A nanobody against magnesium-dependent phosphatase-1

A phenylalanine on a helix, with prolines and a leucine for neighbours, is the landmark of the site considered here. It belongs to our target, magnesium-dependent phosphatase-1 from unclassified Betaproteobacteria, and the binder is a nanobody of 113 residues. Every structure and outcome below is a prediction model's view of the interface, not a laboratory measurement.

Target sequence: MKPYKNKKVIFDLDKTIWNCFDKHKNEIWAKQLVPPFKLESSGNVVDDVGNFCQLRSDVGYFVSEVNSRGIEISFLSVGARLNLPMEFQPSYLLLKKFGLLNFFQGDNKLLYKTARKINFLSDDIFYIFIDDSESVLSDLELKQNVLAIDAKNITTWMGLIKKVDNVLNKID

Starting nanobody: QVQLQESGGGLVQAGGSLRLSCAASGNISDLYYMGWYRQAPGKEREFVAAISRSGSTYYADSVKGRFTISRDNAKNTVYLQMNSLKPEDTAVYYCASINTDYWGQGTQVTVSS

The two are predicted to dock like this:
Amino acid sequence: MKPYKNKKVIFDLDKTIWNCFDKHKNEIWAKQLVPPFKLESSGNVVDDVGNFCQLRSDVGYFVSEVNSRGIEISFLSVGARLNLPMEFQPSYLLLKKFGLLNFFQGDNKLLYKTARKINFLSDDIFYIFIDDSESVLSDLELKQNVLAIDAKNITTWMGLIKKVDNVLNKID
Amino acid sequence: QVQLQESGGGLVQAGGSLRLSCAASGNISDLYYMGWYRQAPGKEREFVAAISRSGSTYYADSVKGRFTISRDNAKNTVYLQMNSLKPEDTAVYYCASINTDYWGQGTQVTVSS
Repeated sequence: MKPYKNKKVIFDLDKTIWNCFDKHKNEIWAKQLVPPFKLESSGNVVDDVGNFCQLRSDVGYFVSEVNSRGIEISFLSVGARLNLPMEFQPSYLLLKKFGLLNFFQGDNKLLYKTARKINFLSDDIFYIFIDDSESVLSDLELKQNVLAIDAKNITTWMGLIKKVDNVLNKID
Repeated sequence: QVQLQESGGGLVQAGGSLRLSCAASGNISDLYYMGWYRQAPGKEREFVAAISRSGSTYYADSVKGRFTISRDNAKNTVYLQMNSLKPEDTAVYYCASINTDYWGQGTQVTVSS
């Protein structure tokens, strides 16, 4: 059995790392936010028009722990605005405002159109892929080199660190 | 039902200046995040500059320091001051409401050497 060339963690963003709402508390996507952003003492990020986002509890701890293991982290998400450079995309700015951007040093992608996310993966790399979309998760489960994690089923991000460690030990 | 109308385009010598205007009319209450884009022949439309309702500005690297976006909320107008123009700035310039995906019809800017 050939060892994998490398191991990586890939995150979806909306409903995986954060939840965003308009001023009437209806769920919205981060691409609908209007910069600039303000980080409130509550830990919420508020945009220029009263929309707000909440980082999921302890997700920052999980991201930091994965990084400390030397594992490359990136995001792969649908929701780019057309023809807007990455550094001005609302999702990118939001990740930066939550103080998490520096952990995402891999090949980050925001897609304008829906695409099969498995088309962005290599077969010689082992991926831990965290996403809330059932169609994405179903595609990912077809790949032997992918551990697909349903973000809806994460009880604690600390417990997920243990699962990551167990899986990484098995592929040695 | 929002109309965005650009004006101020034209022919200018390299090193010169132009000021583009984008007047908004109709149901303008949702025009928070305004921007300018440009499209040269045979190229994809590219981001130039954006301004939020509160006045925070963002620029593409290729225009930073030369172009200034601003807005006059009393006139419902967004401006792009373009200084030190280069032939590479030649394009149709489009005003856009980024948060609502409304677009103007464009204004031609041609920079001759």

Residues are numbered sequentially along each chain, with no antibody numbering scheme. In the binder's first variable loop, CDR1, Tyr32 lies against target Val34 and Val49, and Tyr33 against Pro35. In CDR2, Arg53 and Ser54 hydrogen-bond to target Asp48, Ser56 meets target Pro36, and Tyr58 rests on the landmark, Phe88. Ile98 of CDR3 engages target Arg81. The framework also takes part: its Phe47 covers target Leu84, Pro85 and Phe88, while its Tyr37 and Arg45 contact target Asn83. Each trial modifies the running best, which at first is this design.

Trial 1 puts glutamate in place of Ile98 in CDR3, and the variant is predicted to underperform the running best. Isoleucine lies against target Arg81 and forms a backbone hydrogen bond to it. Glutamate might seem a natural partner for arginine, but the model finds no dependable arrangement for the complex. Nonpolar contact may matter more here than an opposite charge.

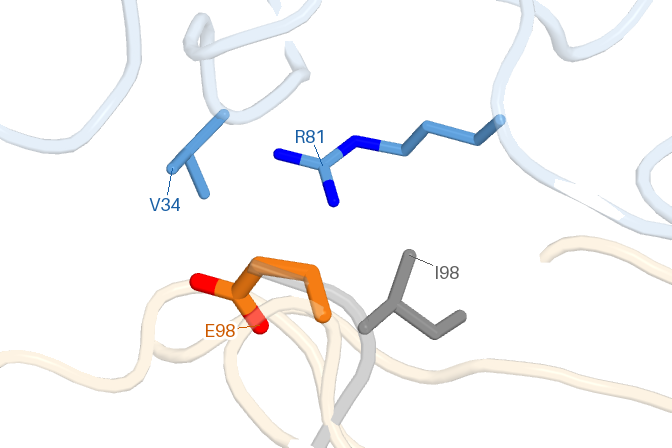
Glutamate (orange) in place of Ile98 (gray), overlaid on the earlier pose, with target Val34 and Arg81 in blue. These views use one predicted model apiece and draw its polar contacts as dashes; the text goes by what most predictions agree on, which may be fewer bonds.

Trial 2 has arginine in place of Tyr32 in CDR1. In simulations of the complex, it is predicted to bind less favorably than the running best. The tyrosine ring covers target Val34 and Val49, whereas the arginine cannot be placed reliably. A flexible, charged side chain is plausibly a poor cover for valines.

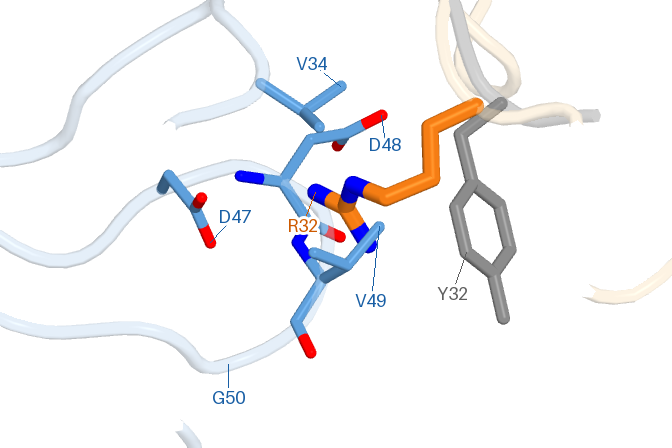
Arginine in place of Tyr32, overlaid on the earlier pose, near target Val34, Asp48 and Val49.

Trial 3, with phenylalanine in place of Ser52 in CDR2, shows essentially no change in predicted affinity. Serine only grazes target Pro35, Pro36 and Asp48, while the ring settles on Pro35. Binder Tyr33 gains contacts with target Leu84 and the Phe88 backbone, and binder Arg53 forms a salt bridge to Asp48. However, binder Ser54 loses its hydrogen bonds to Asp48, and binder Ser56 leaves Pro36. Gains and losses seem to cancel, and serine stays.

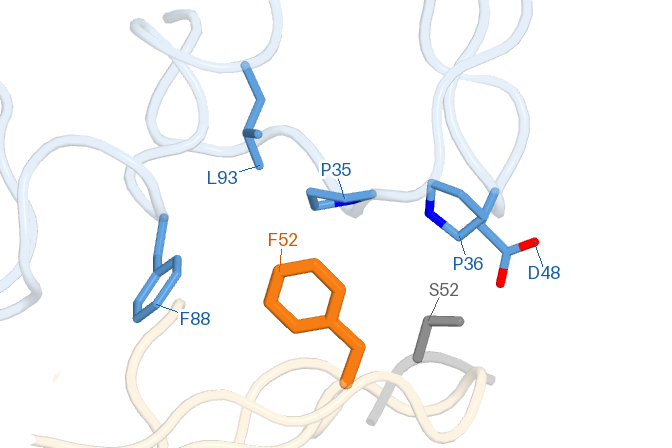
Phenylalanine in place of Ser52, with target Pro35, Pro36, Asp48 and Phe88.

Trial 4 uses phenylalanine in place of Tyr58 in CDR2, which, from what the model predicts, likely has little effect on binding. Tyrosine rests on target Phe88, and the replacement removes only its hydroxyl. That suggests the ring is the useful part, although the variant's geometry is too uncertain to confirm it. Tyrosine is retained.

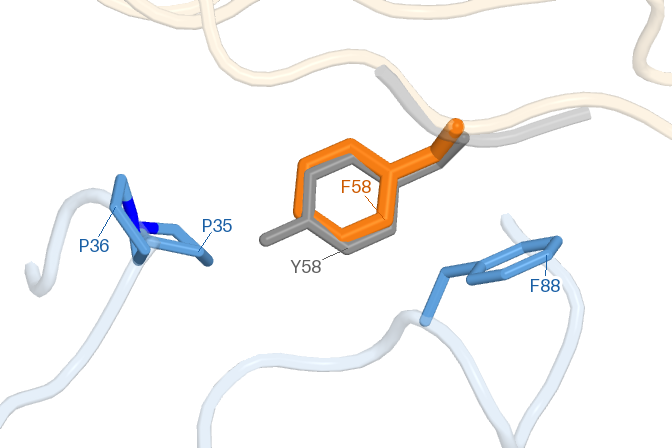
Phenylalanine in place of Tyr58, with target Pro35, Pro36 and Phe88.

Trial 5 combines phenylalanine in place of Tyr58 with proline in place of Asn99 in CDR3, and is predicted to fall short of the running best. Asparagine lightly touches target Val34 and Arg81; the new contacts are unresolved. Since the phenylalanine alone is neutral, suspicion falls on proline, which restricts the backbone and could reshape the loop.

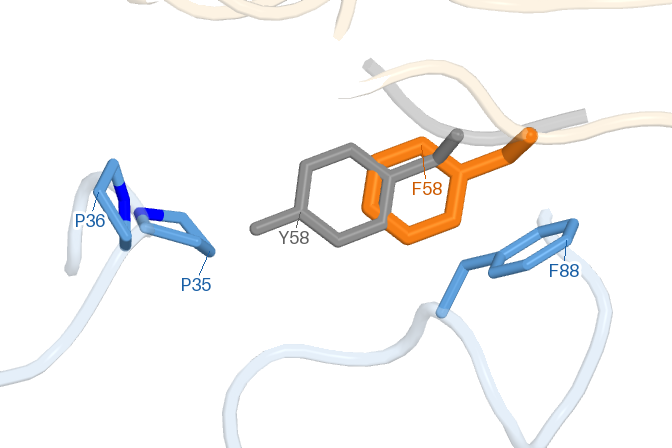
Phenylalanine in place of Tyr58 in the double variant, beside target Pro35, Pro36 and Phe88.

Trial 6 pairs arginine in place of Tyr32 with valine in place of Ser52. The simulated variant is expected to bind less favorably than the running best. No trustworthy structure emerges, but the ring over target Val34 and Val49 is again missing. Arginine is already unfavorable alone, so we learn little about valine.

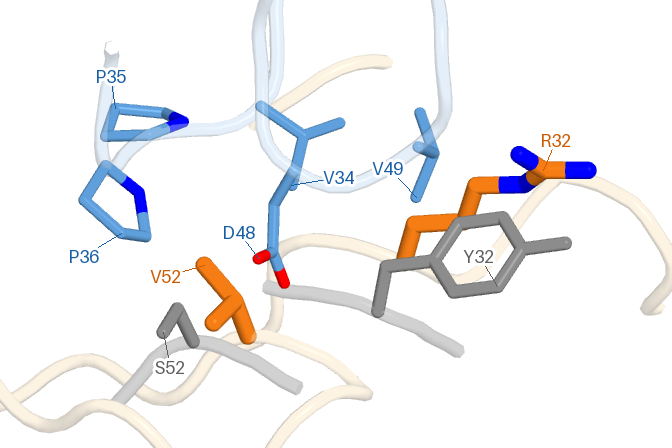
Arginine in place of Tyr32 and valine in place of Ser52, with target Val34, Pro35, Asp48 and Val49.

Trial 7, with arginine in place of Tyr58, gives a computed loss in affinity. It gives up the aromatic ring that meets target Phe88, and the new side chain's position is uncertain. Arginine can stack on aromatic rings in general, but nothing suggests that this compensates here.

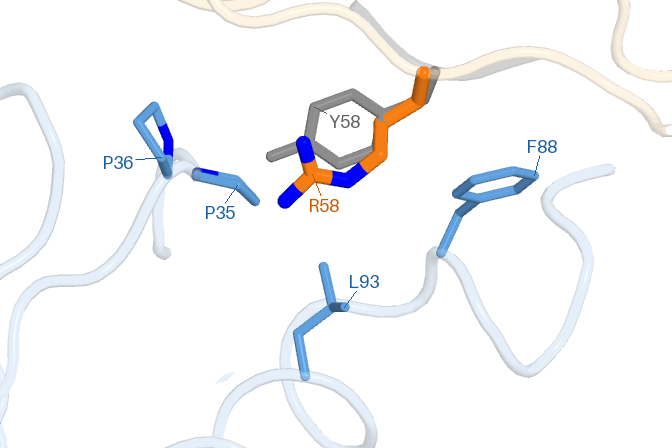
Arginine in place of Tyr58, with target Pro35, Pro36, Phe88 and Leu93.

Trial 8 introduces arginine in place of Ser52, which according to the prediction likely diminishes binding. Serine sits just within reach of target Pro35, Pro36 and Asp48, and the variant has no well-defined fit. Because phenylalanine is tolerated here, size alone is an unlikely explanation; a charge beside the prolines may be the difficulty.

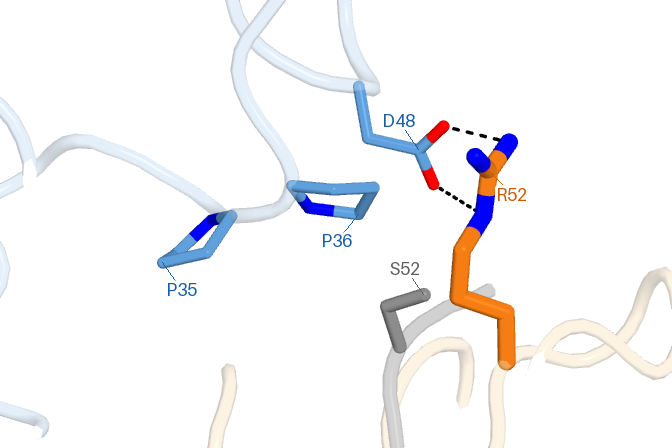
Arginine in place of Ser52, with target Pro35, Pro36 and Asp48.

Trial 9 puts tryptophan in place of Tyr33 in CDR1, and is predicted to outperform the running best by a wide margin. Tyrosine leans only on target Pro35, whereas tryptophan also reaches Leu84 and Pro90. Its broad double ring apparently bridges nonpolar residues from separate stretches of the target chain, shielding more of them from water. The Trp33 design becomes the running best.

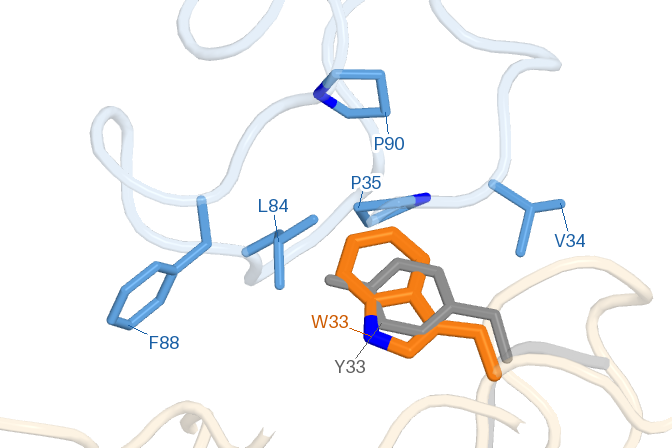
Tryptophan in place of Tyr33, with target Pro35, Leu84, Phe88 and Pro90.

Trial 10 has phenylalanine in place of Ser54 in CDR2. In simulation, it is predicted to bind far less favorably than the running best. In the Trp33 design, this serine makes only glancing contact with target Pro36 and Asp48, and the variant cannot be positioned reliably. The contacts do not explain so large a drop, though a ring might crowd the aspartate.

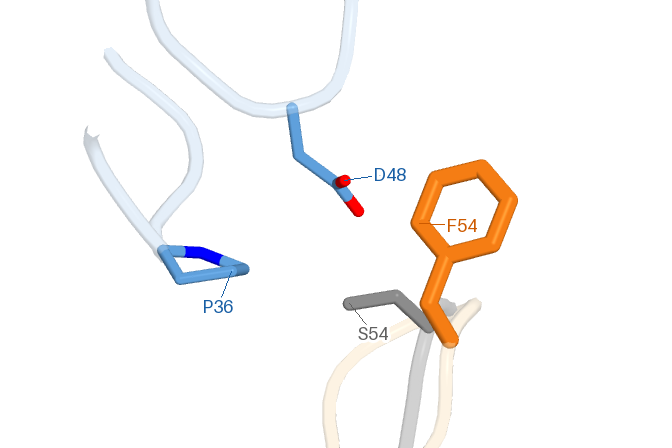
Phenylalanine in place of Ser54, overlaid on the earlier pose, near target Pro36 and Asp48.

Trial 11, with leucine in place of Trp33 and tyrosine in place of Arg53, shows a large loss in predicted affinity. It removes both the ring spanning target Pro35, Leu84 and Pro90 and the arginine that hydrogen-bonds to the Asp48 backbone. What forms instead is unclear. Leucine may be too small for that span, but neither replacement is tested alone.

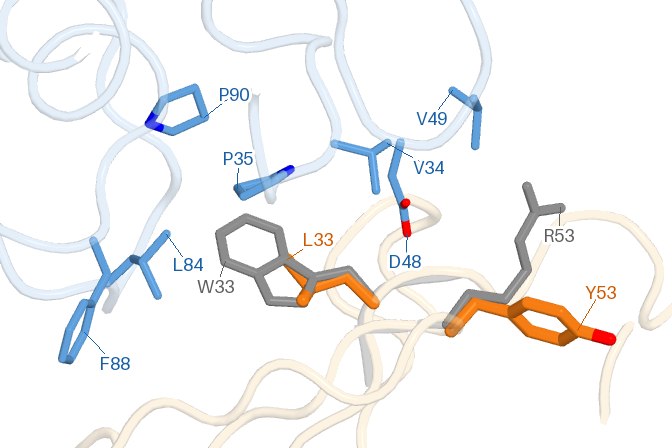
Leucine in place of Trp33 and tyrosine in place of Arg53, with target Pro35, Asp48, Leu84 and Pro90.

Trial 12 brings arginine in place of Tyr58 into the Trp33 design. By the model's prediction, this likely diminishes binding greatly. Tyrosine now contacts target Pro35 as well as Phe88, and arginine again finds no settled position. The same direction of change in both backgrounds suggests that this nonpolar patch suits a ring better than a charge.

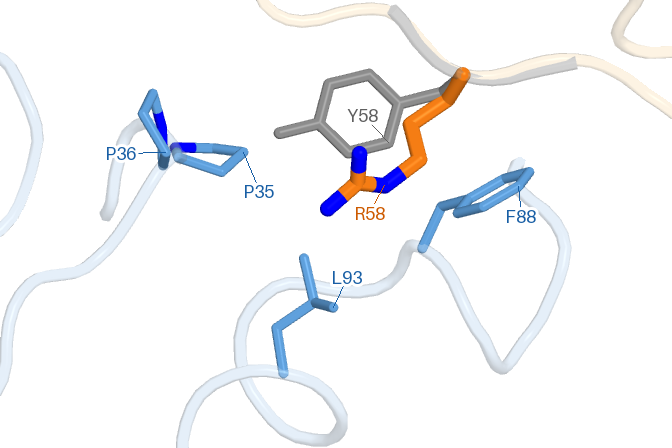
Arginine in place of Tyr58, overlaid on the earlier pose, near target Pro35 and Phe88.

Trial 13 puts asparagine in place of Tyr58, and is expected to underperform the running best by a long way. Its contacts cannot be assigned, but a short amide would hardly cover target Pro35 and Phe88 as tyrosine does. As asparagine is uncharged, loss of the ring is the simplest explanation that also fits arginine.

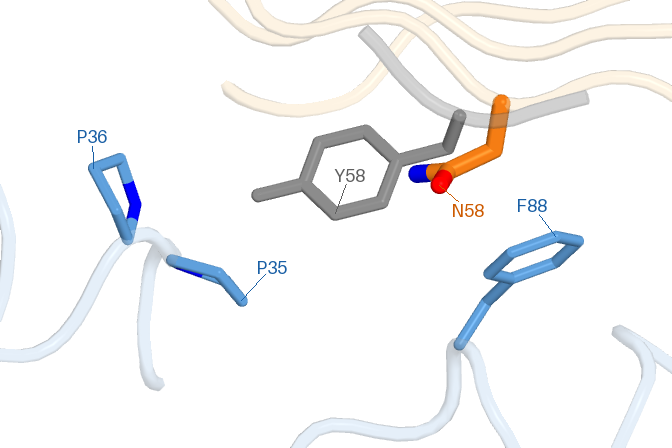
Asparagine in place of Tyr58, with target Pro35, Pro36 and Phe88.

Trial 14 has glutamine in place of Arg53 in CDR2. In the simulated complex, it is predicted to bind more favorably than the running best. Arginine hydrogen-bonds to the backbone of target Asp48, while glutamine merely brushes Asp48 and Val49, and binder Tyr58 loses its contact with target Pro35. These changes do not account for the improvement. Gln53 is carried forward with Trp33.

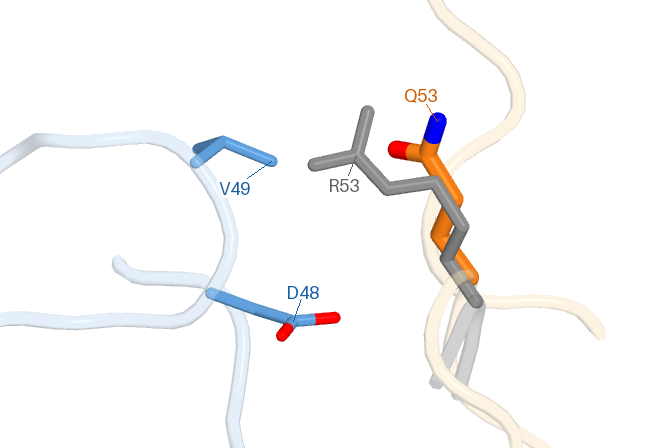
Glutamine in place of Arg53, with target Asp48 and Val49.

Trial 15, with tryptophan in place of Tyr32 and leucine in place of Ser56, gives a modelled loss in affinity. Both positions keep their target partners: Val34 and Val49 for the tryptophan, Pro36 for the leucine. Meanwhile, binder Ser54 loses its backbone hydrogen bond to target Asp48. The added bulk may displace CDR2 without reaching anything new, though we cannot tell which replacement is responsible.

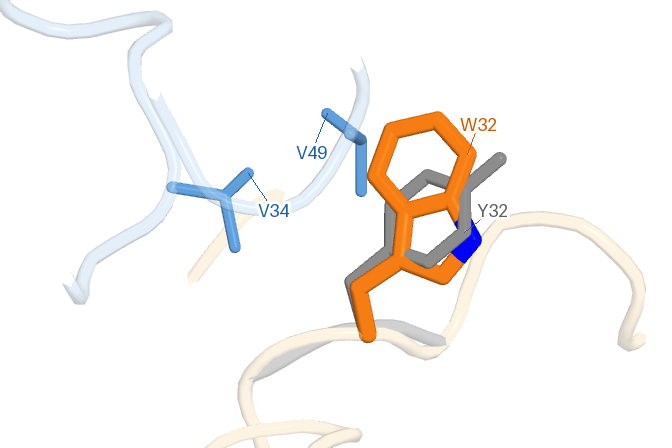
Tryptophan in place of Tyr32, with target Val34 and Val49.

Trial 16 combines leucine in place of Ser54 with threonine in place of Asn99. The model predicts that binding is likely much weaker. In the running best, Ser54 hydrogen-bonds to target Asp48 through both backbone and side chain, and Asn99 lies against target Val34; the variant yields no reliable structure. Leucine has no hydroxyl to offer the aspartate, which echoes trial 10, but threonine may share the blame.

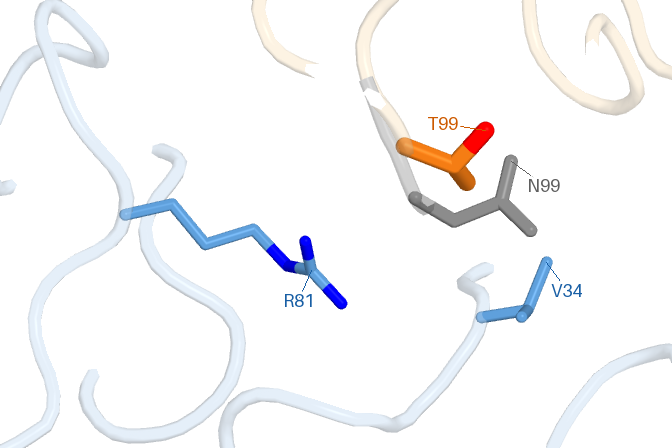
Threonine in place of Asn99, with target Val34 and Arg81.

Trial 17 puts valine in place of Ala96 and glutamate in place of Asp101, both in CDR3, and is predicted to outperform the running best. Alanine has no steady target contact, and valine just reaches Leu82. Aspartate only skims target Arg81, whereas glutamate forms a salt bridge with it, lies against Leu82 and hydrogen-bonds to Tyr112. Binder Trp33, Tyr58 and Trp103 also gain contacts with target Val34, Pro35 and Leu82, respectively. Glutamate's extra methylene plausibly supplies the needed reach, but its effect cannot be separated from valine's. Both replacements join the running best.

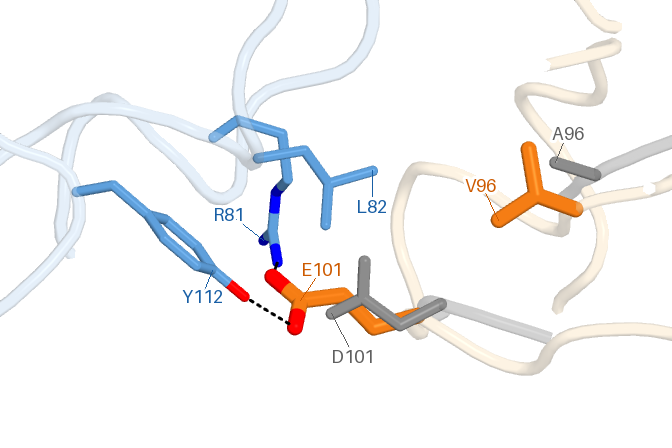
Valine in place of Ala96 and glutamate in place of Asp101, with target Arg81, Leu82 and Tyr112.

Trial 18 returns to phenylalanine in place of Tyr58. From the simulations, it is expected to bind about as favorably as the running best. Either ring rests on target Pro35 and Phe88, supporting the inference that the hydroxyl adds little. Tyrosine stays.

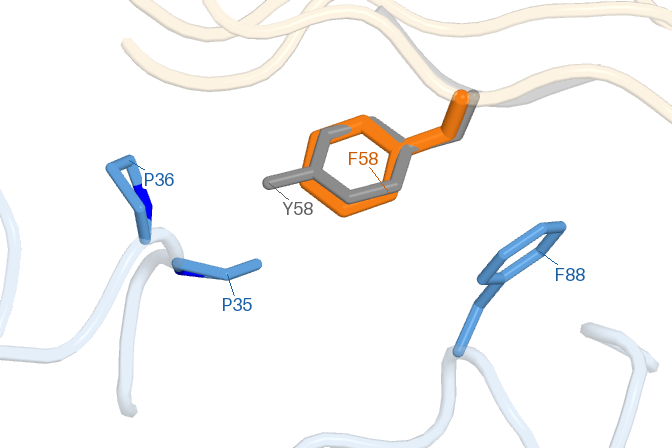
Phenylalanine in place of Tyr58, alongside target Pro35, Pro36 and Phe88.

The best design overall is that of trial 17, carrying Trp33, Gln53, Val96 and Glu101. It is predicted to bind far better than the starting nanobody, and its interface is modelled with confidence.

Final nanobody: QVQLQESGGGLVQAGGSLRLSCAASGNISDLYWMGWYRQAPGKEREFVAAISQSGSTYYADSVKGRFTISRDNAKNTVYLQMNSLKPEDTAVYYCVSINTEYWGQGTQVTVSS

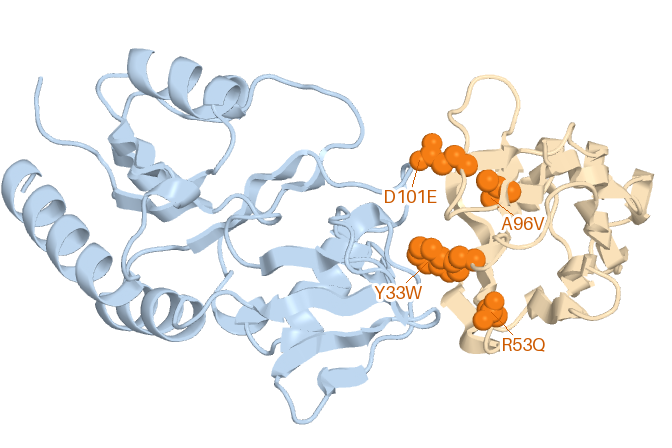
The whole final complex, with the target in pale blue, the binder in pale orange and the side chains that differ from the start as orange spheres.

What the predictions favor against this target is, first, aromatic cover for its nonpolar surface. Tryptophan at binder position 33 spans target Val34, Pro35, Leu84 and Pro90. Tyrosine suits position 32, over the target's valines, and either tyrosine or phenylalanine suits position 58, against target Phe88. Framework Phe47 extends this cover, although no trial tests it.

Around those rings, the predictions favor serine at binder position 54 for hydrogen bonding to target Asp48, glutamine over arginine at 53, and isoleucine at 98 against target Arg81, Leu82 and Leu84. Glutamate at 101, introduced together with valine at 96, provides the charged partner for Arg81. The binder replacements to avoid, on this computed evidence, are arginine at 32, 52 or 58, asparagine at 58, glutamate at 98, bulky nonpolar side chains at 54, and probably proline at 99.